# Fitting a minibinder to holo-[acyl-carrier-protein] synthase

This site on holo-[acyl-carrier-protein] synthase from Bacillales mixes two kinds of chemistry. Aliphatic and aromatic side chains lie close to arginines, carboxylates and exposed backbone, so a binder has to cover nonpolar surface while compensating any polar groups it takes away from water.

The target sequence: MIEGTGIDVIEIERVEKAGKRLAERVLTDMERQEFERLEGRRRWEYLAGRYCVKEAYAKANGTGIGTNVSFQDITTVRSENGRPYLTVRREARRLHVSISHTHDLACAQVIIES

The starting minibinder, 82 residues long: SLAAIAKAAVEAGNAPKSEILEAFMYLAENEDKEGMKALIEALSKVKQYRDMAEDFEVVLFFKDLGWSPENLVAFLKQVYLN

This is the structural model for those sequences.
Amino acid sequence: MIEGTGIDVIEIERVEKAGKRLAERVLTDMERQEFERLEGRRRWEYLAGRYCVKEAYAKANGTGIGTNVSFQDITTVRSENGRPYLTVRREARRLHVSISHTHDLACAQVIIES
Amino acid sequence: SLAAIAKAAVEAGNAPKSEILEAFMYLAENEDKEGMKALIEALSKVKQYRDMAEDFEVVLFFKDLGWSPENLVAFLKQVYLN
């Protein structure tokens, strides 16, 4: 049973202008390690995508970030085959995530399933 | 106004960070974007407040993305008050 869906889209340039401080407040330690390894455009694409995932989860859950869930509770991990999966602290429901980007935009969708 | 008082105290270099935080949360709660910008600008000019100014810029980023006042304040509390 689908309990919620969320989608978020953001301009990568806006994320880049917000800079590394945004990364420090949005990314978990694991995600930050990857951010630090990336350079140039790929770095900001990465941050924008991860931000979109966290916002998409919050929308699917029906809460905002900062109330019952923080950016630090939400981690996108890559499986051995490179597919992203989403873990959320204290979240037992099944989560589905998809991330995409164009040259200018990052987008993510999250589905919460019981 | 609270924004003007906070700005003056920041420029004098004697404002406690807790008072600056309370002022900024009040501005965010009341959707006073210009007050938020003014306080950020004042903070950015004082070395001891620079990290705080950068965090407040992130909050302004969230506001421009359409975050509600309640969520902005909740984020600030999470960062500064746990």

All the structures and shifts in binding described here come from computation, and none from experiment. Each mutant is built on the current lead and compared with it, beginning with the starting design.

## 1. Valine in place of Asn71

Asn71, on binder helix 5, only grazes the target loop at Gly64, Ile65 and Thr67. With valine there, predicted affinity falls sharply, and the model finds no reliable docking. Such light contacts hardly explain the loss, though a β-branched side chain may suit this helical position poorly.

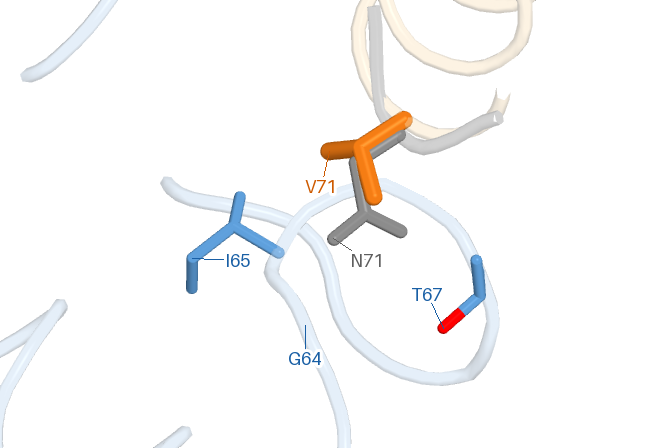
Valine in place of Asn71 near target Gly64, Ile65 and Thr67, with the old side chain gray, the new one orange and target residues blue. The close-ups each come from a single predicted structure, whose polar contacts are dashed; the discussion ignores those that don't recur across predictions.

## 2. Glutamate in place of Phe61

On binder helix 4, Phe61 lies against target Arg14, Val15, Ala18 and Leu22. Glutamate is predicted to be very harmful. No convincing complex emerges, probably because a carboxylate cannot replace a ring on this largely nonpolar patch, even with an arginine nearby.

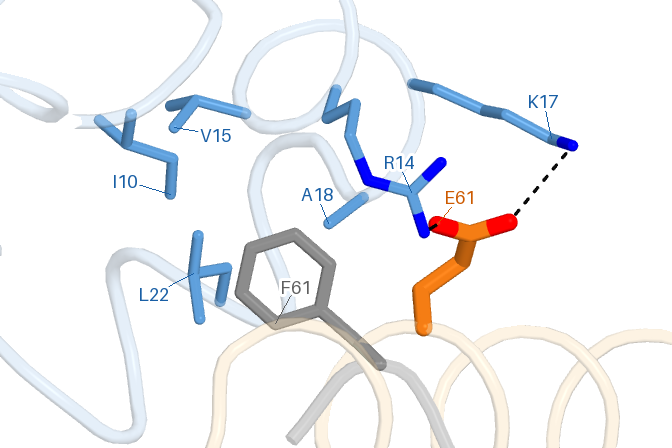
Glutamate in place of Phe61, with target Arg14, Val15, Ala18 and Leu22.

## 3. Tyrosine in place of Phe61

This substitution adds just a hydroxyl to the ring covering that same patch. By the model, the mutant is much less likely to bind. Tyrosine still meets target Arg14, Ala18 and Leu22 but leaves Val15, while binder Trp67 loses its hydrogen bond to target Tyr51 and its packing against Glu55. Accommodating the hydroxyl may shift the neighbouring interface.

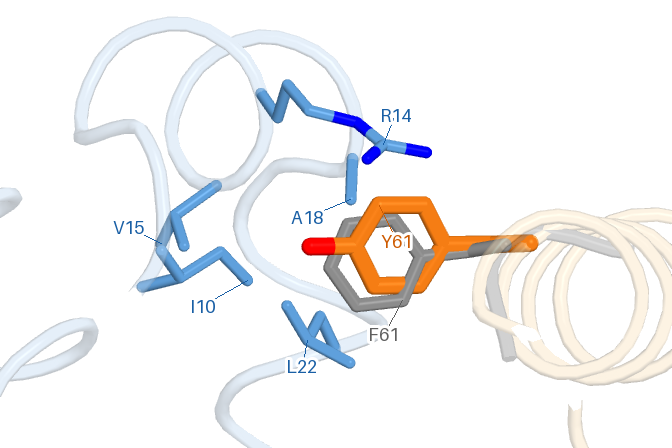
Tyrosine in place of Phe61, with target Arg14, Val15, Ala18 and Leu22.

## 4. Methionine in place of Phe61, phenylalanine in place of Gln78

Here the binder's Phe61 changes together with Gln78, which rests on target Ser70 from helix 5. Predicted affinity drops steeply, and the binder cannot be placed with confidence. Losing the ring at 61 would fit the earlier results, but either substitution could be responsible.

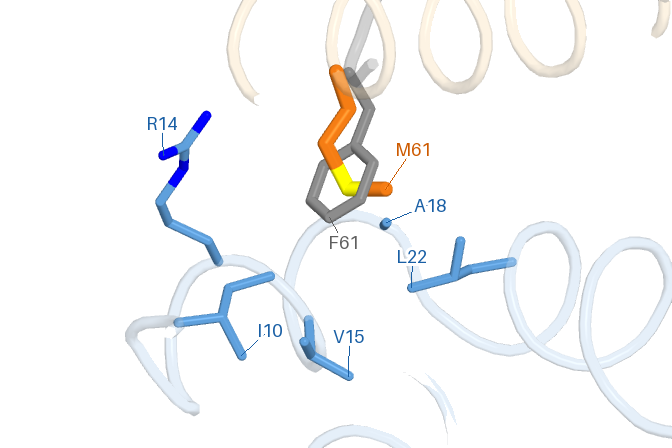
Methionine in place of Phe61, with target Ile10, Arg14, Ala18 and Leu22.

## 5. Aspartate in place of Glu54, tyrosine in place of Phe62

Both sit on binder helix 4, Glu54 against target Arg21 and Phe62 against target Leu22, Tyr51 and Phe71. The pair is predicted to be severely harmful and yields no dependable pose. A hydroxyl buried among nonpolar groups is a plausible cause, although it is not tested alone.

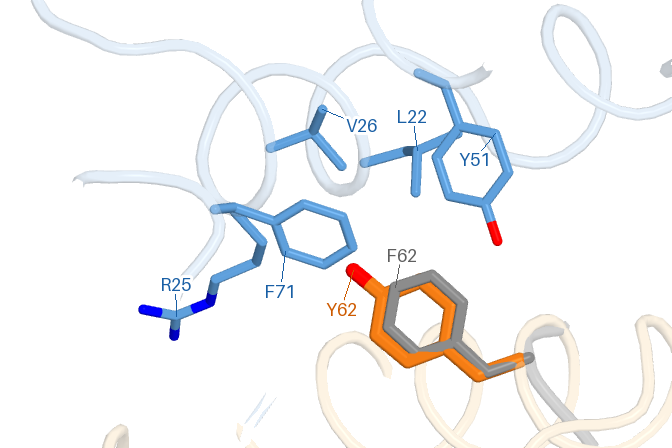
Tyrosine in place of Phe62, with target Leu22, Tyr51 and Phe71.

## 6. Glutamine in place of Val58, asparagine in place of Gln78

Val58, on binder helix 4, contacts target Arg21 and Leu22, while Gln78 touches target Ser70. The model makes this mutant far less likely to bind and leaves its position uncertain. A polar amide may sit badly against Leu22, though the shorter side chain at 78 could also matter. The starting design remains the current lead.

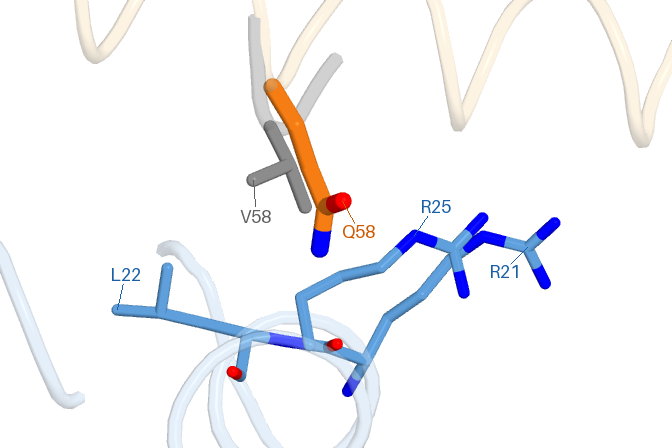
Glutamine in place of Val58, with target Arg21, Leu22 and Arg25.

## 7. Arginine in place of Leu65

Leu65, toward the end of binder helix 4, packs against target Ile10, Arg14 and Tyr51. Predicted affinity rises with arginine, and this mutant becomes the current lead.

Arg65 keeps the packing against Ile10 and Tyr51, forms a salt bridge with target Asp8, and hydrogen-bonds to Tyr51 and the backbone of target Val9. Its aliphatic stem seems to do leucine's job while the guanidinium reaches polar partners. That apparently outweighs the nearby positive charge of Arg14 and some lost contacts, including the hydrogen bond from binder Trp67 to Tyr51.

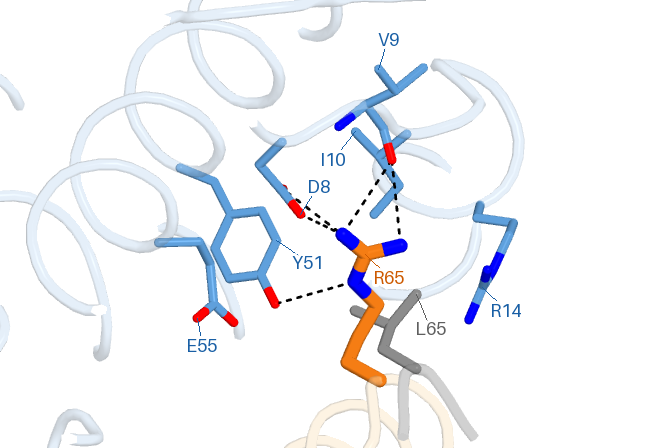
Arginine in place of Leu65, with target Asp8, Val9, Ile10, Arg14 and Tyr51.

## 8. Threonine in place of Ile40, leucine in place of Phe62

Ile40, on binder helix 3, has no persistent target contact, whereas Phe62 now touches target Leu22, Val26, Tyr51 and Phe71. The combination is predicted to be helpful, so both substitutions join Arg65 in the current lead.

Leu62 retains only the Phe71 contact, but binder Asn71 and Ala74 gain packing against target Ile65 and Thr67, respectively. Helix 5 may settle better against that loop, though neither substitution can take the credit alone.

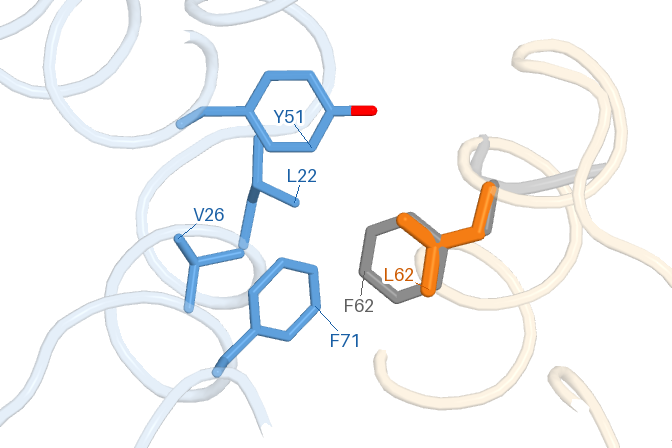
Leucine in place of Phe62, with target Leu22, Val26, Tyr51 and Phe71.

## 9. Leucine in place of Arg65

Binder Arg65, with its polar links to target Asp8, Val9 and Tyr51, returns to the starting residue. Predicted affinity falls, so arginine stays. Leucine covers target Ile10 and Tyr51 without those links, and binder Asp51 also loses its salt bridge to target Arg21. This supports the idea that arginine's advantage lies in its polar tip.

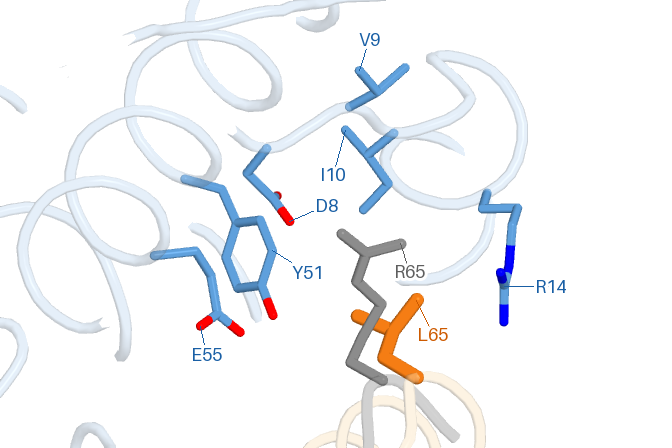
Leucine in place of Arg65, with target Asp8, Val9, Ile10 and Tyr51.

## 10. Glutamate in place of Tyr26, phenylalanine in place of Leu62

Tyr26, on binder helix 2, makes no lasting contact with the target, and Leu62 touches only target Phe71. Predicted affinity is about the same, and the current lead is kept. The restored ring regains target Leu22, Val26 and Tyr51 to no evident benefit. Unless Glu26 masks a difference, both residues appear to serve at 62, which cautions against crediting leucine for the earlier gain.

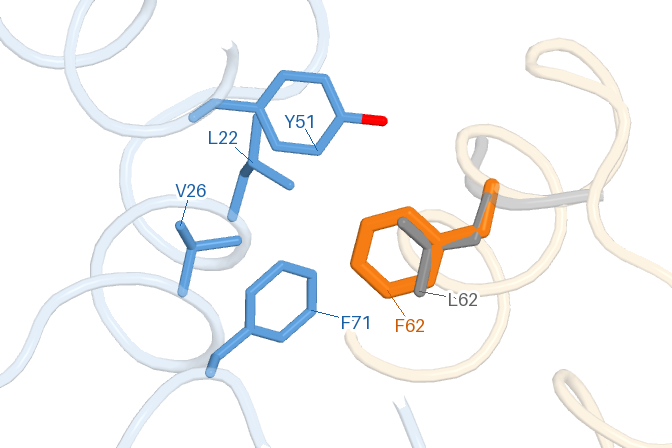
Phenylalanine in place of Leu62, with target Leu22, Val26, Tyr51 and Phe71.

## 11. Isoleucine in place of Leu62, methionine in place of Arg65

These substitutions alter the binder residues facing target Phe71 and Asp8, respectively. The mutant is much less likely to bind, by the model. Ile62 still reaches Phe71, Met65 offers only packing against target Ile10 and Tyr51, and binder Phe75 loses touch with target Arg25. The missing guanidinium probably accounts for some of the loss, and β-branching within helix 4 may add to it.

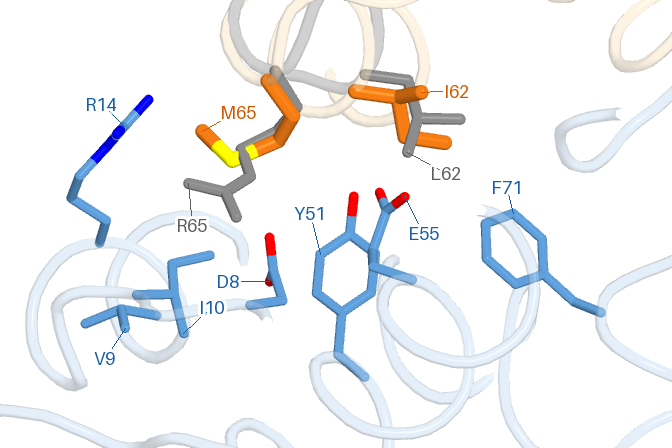
Methionine in place of Arg65 and isoleucine in place of Leu62, with target Asp8, Ile10, Tyr51 and Phe71.

## 12. Glutamate in place of Asp51, aspartate in place of Glu54

In the current lead, both of these helix 4 carboxylates form salt bridges with target Arg21. Swapping them is predicted to be harmless, with no gain to carry forward. Glu51 merely brushes Arg21, and Asp54 lies against it without a salt bridge. These ion pairs may be worth little, perhaps because binder Asp55 also engages that arginine.

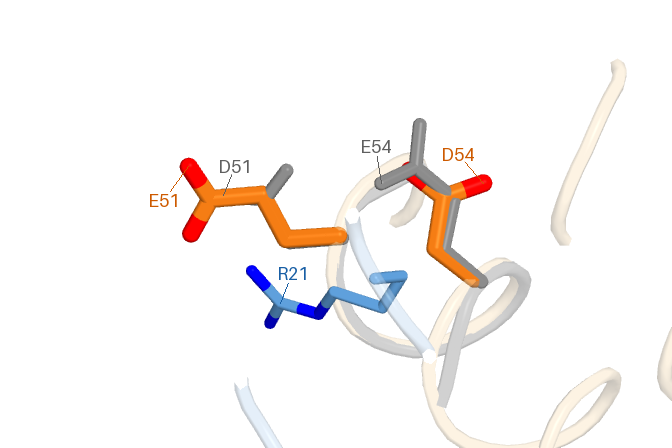
Aspartate in place of Glu54 and glutamate in place of Asp51, beside target Arg21.

## 13. Glutamate in place of Phe61, tyrosine in place of Trp67

Binder Phe61 now contacts target Ile10, Arg14, Ala18, Leu22 and Tyr51. Trp67, in the loop after helix 4, hydrogen-bonds to target Glu55 and leans on target Ile65 and Phe71. Replacing both sends predicted affinity far down, with no trustworthy bound structure. Glutamate at 61 was already very damaging alone, so this says little about tyrosine at 67.

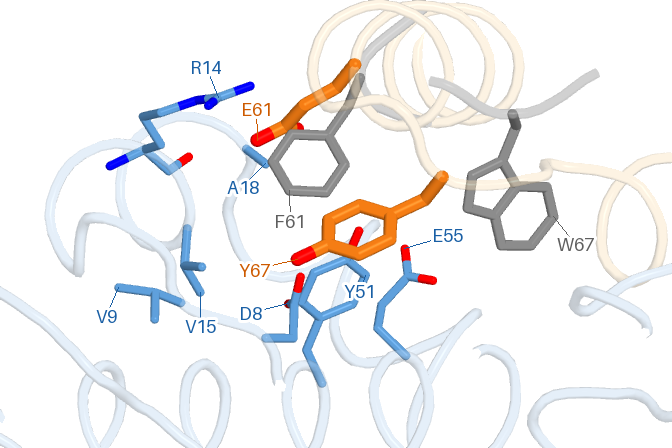
Glutamate in place of Phe61 and tyrosine in place of Trp67, laid onto the current lead's pose, with target Arg14, Ala18, Tyr51 and Glu55.

## 14. Tryptophan in place of Asp51, glycine in place of Arg65

Binder Asp51 pairs with target Arg21, and Arg65 with target Asp8. This double substitution is predicted to be harmful. Trp51 rests against Arg21, which loses its salt bridge to binder Glu54, and Gly65 scarcely reaches target Arg14. Removing arginine's interactions is a likely cause, but the two effects cannot be separated.

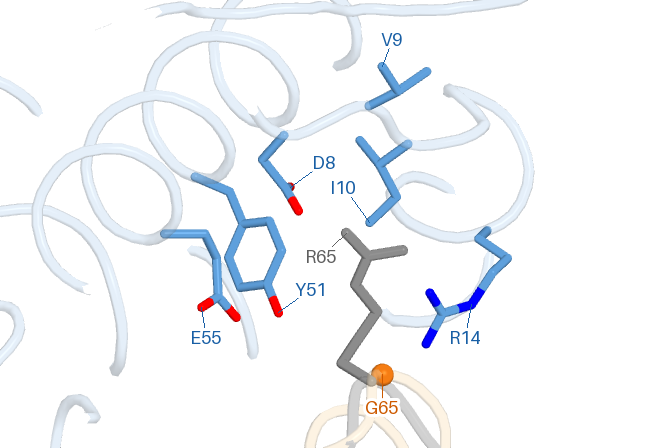
Glycine in place of Arg65, with target Asp8, Ile10, Arg14 and Tyr51.

## 15. Tyrosine in place of Arg65

A phenol replaces the binder side chain that links target Asp8, Val9 and Tyr51. By the model, binding becomes less likely. Tyr65 nevertheless hydrogen-bonds to Asp8 and the Val9 backbone, and packs broadly against target Ile10, Arg14, Tyr51 and Glu55. A neutral hydrogen bond evidently may not replace the charge pairing with Asp8.

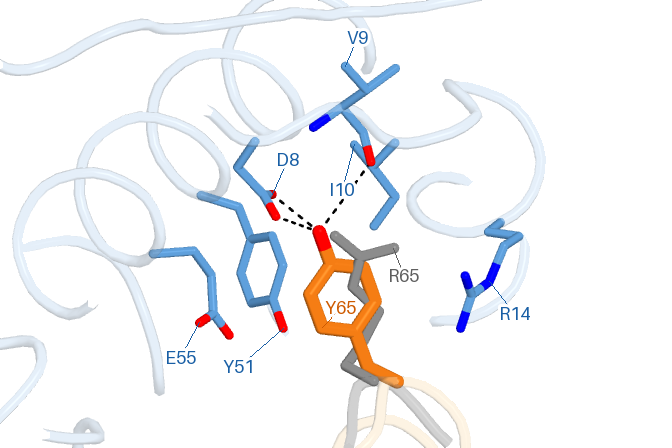
Tyrosine in place of Arg65, with target Asp8, Val9, Ile10, Tyr51 and Glu55.

## 16. Alanine in place of Leu43

Leu43, on binder helix 3, has no stable contact with the target. Predicted affinity is essentially unchanged with alanine, and the substitution is not kept. Ala43 likewise stays off the interface. Binder Asp51 loses its contact with target Arg21, again suggesting that this salt bridge is dispensable.

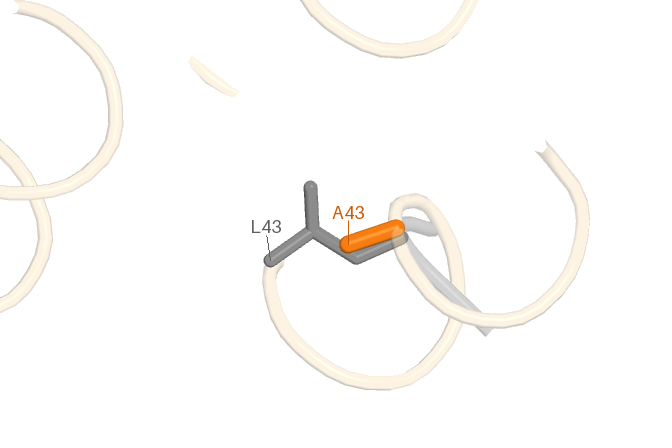
Alanine in place of Leu43, with no target residue close enough to draw.

## What this target wants from a binder

The best design is mutant 8, which carries Thr40, Leu62 and Arg65 and is, by the model, far more likely to bind than the start.

Its sequence: SLAAIAKAAVEAGNAPKSEILEAFMYLAENEDKEGMKALTEALSKVKQYRDMAEDFEVVLFLKDRGWSPENLVAFLKQVYLN

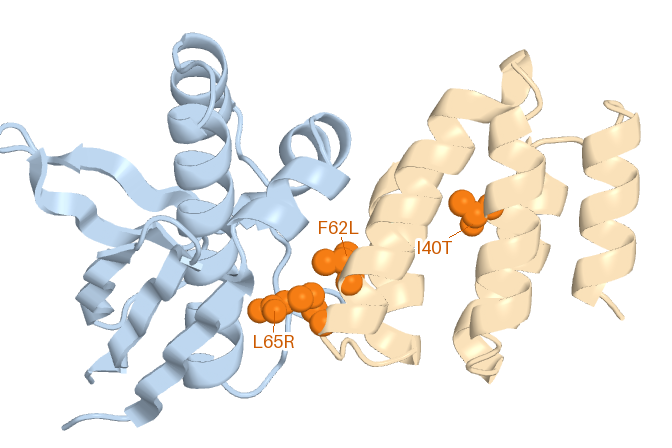
The whole final complex, with the target pale blue, the binder pale orange and side chains that differ from the start as orange spheres.

The predictions favor an interface carried by binder helix 4. Position 61 calls for phenylalanine against the nonpolar patch around target Ala18 and Leu22. Position 65 does best with arginine, which combines packing with a salt bridge to target Asp8 and a hydrogen bond to the Val9 backbone. Leucine or phenylalanine appears acceptable at 62.

Binder Asn71 is worth keeping beside the target loop. So, more tentatively, are Val58 and Trp67, which change only alongside other residues. Binder Asp55 pairs with target Arg21 and Arg25 but is never varied, while the acids at 51 and 54 tolerate being swapped.

The predictions argue against a charge or hydroxyl at 61, neutral replacements at 65 and valine at 71, and less firmly against tyrosine or isoleucine at 62. They seem to reward matching each patch's chemistry more than simply touching more of the target.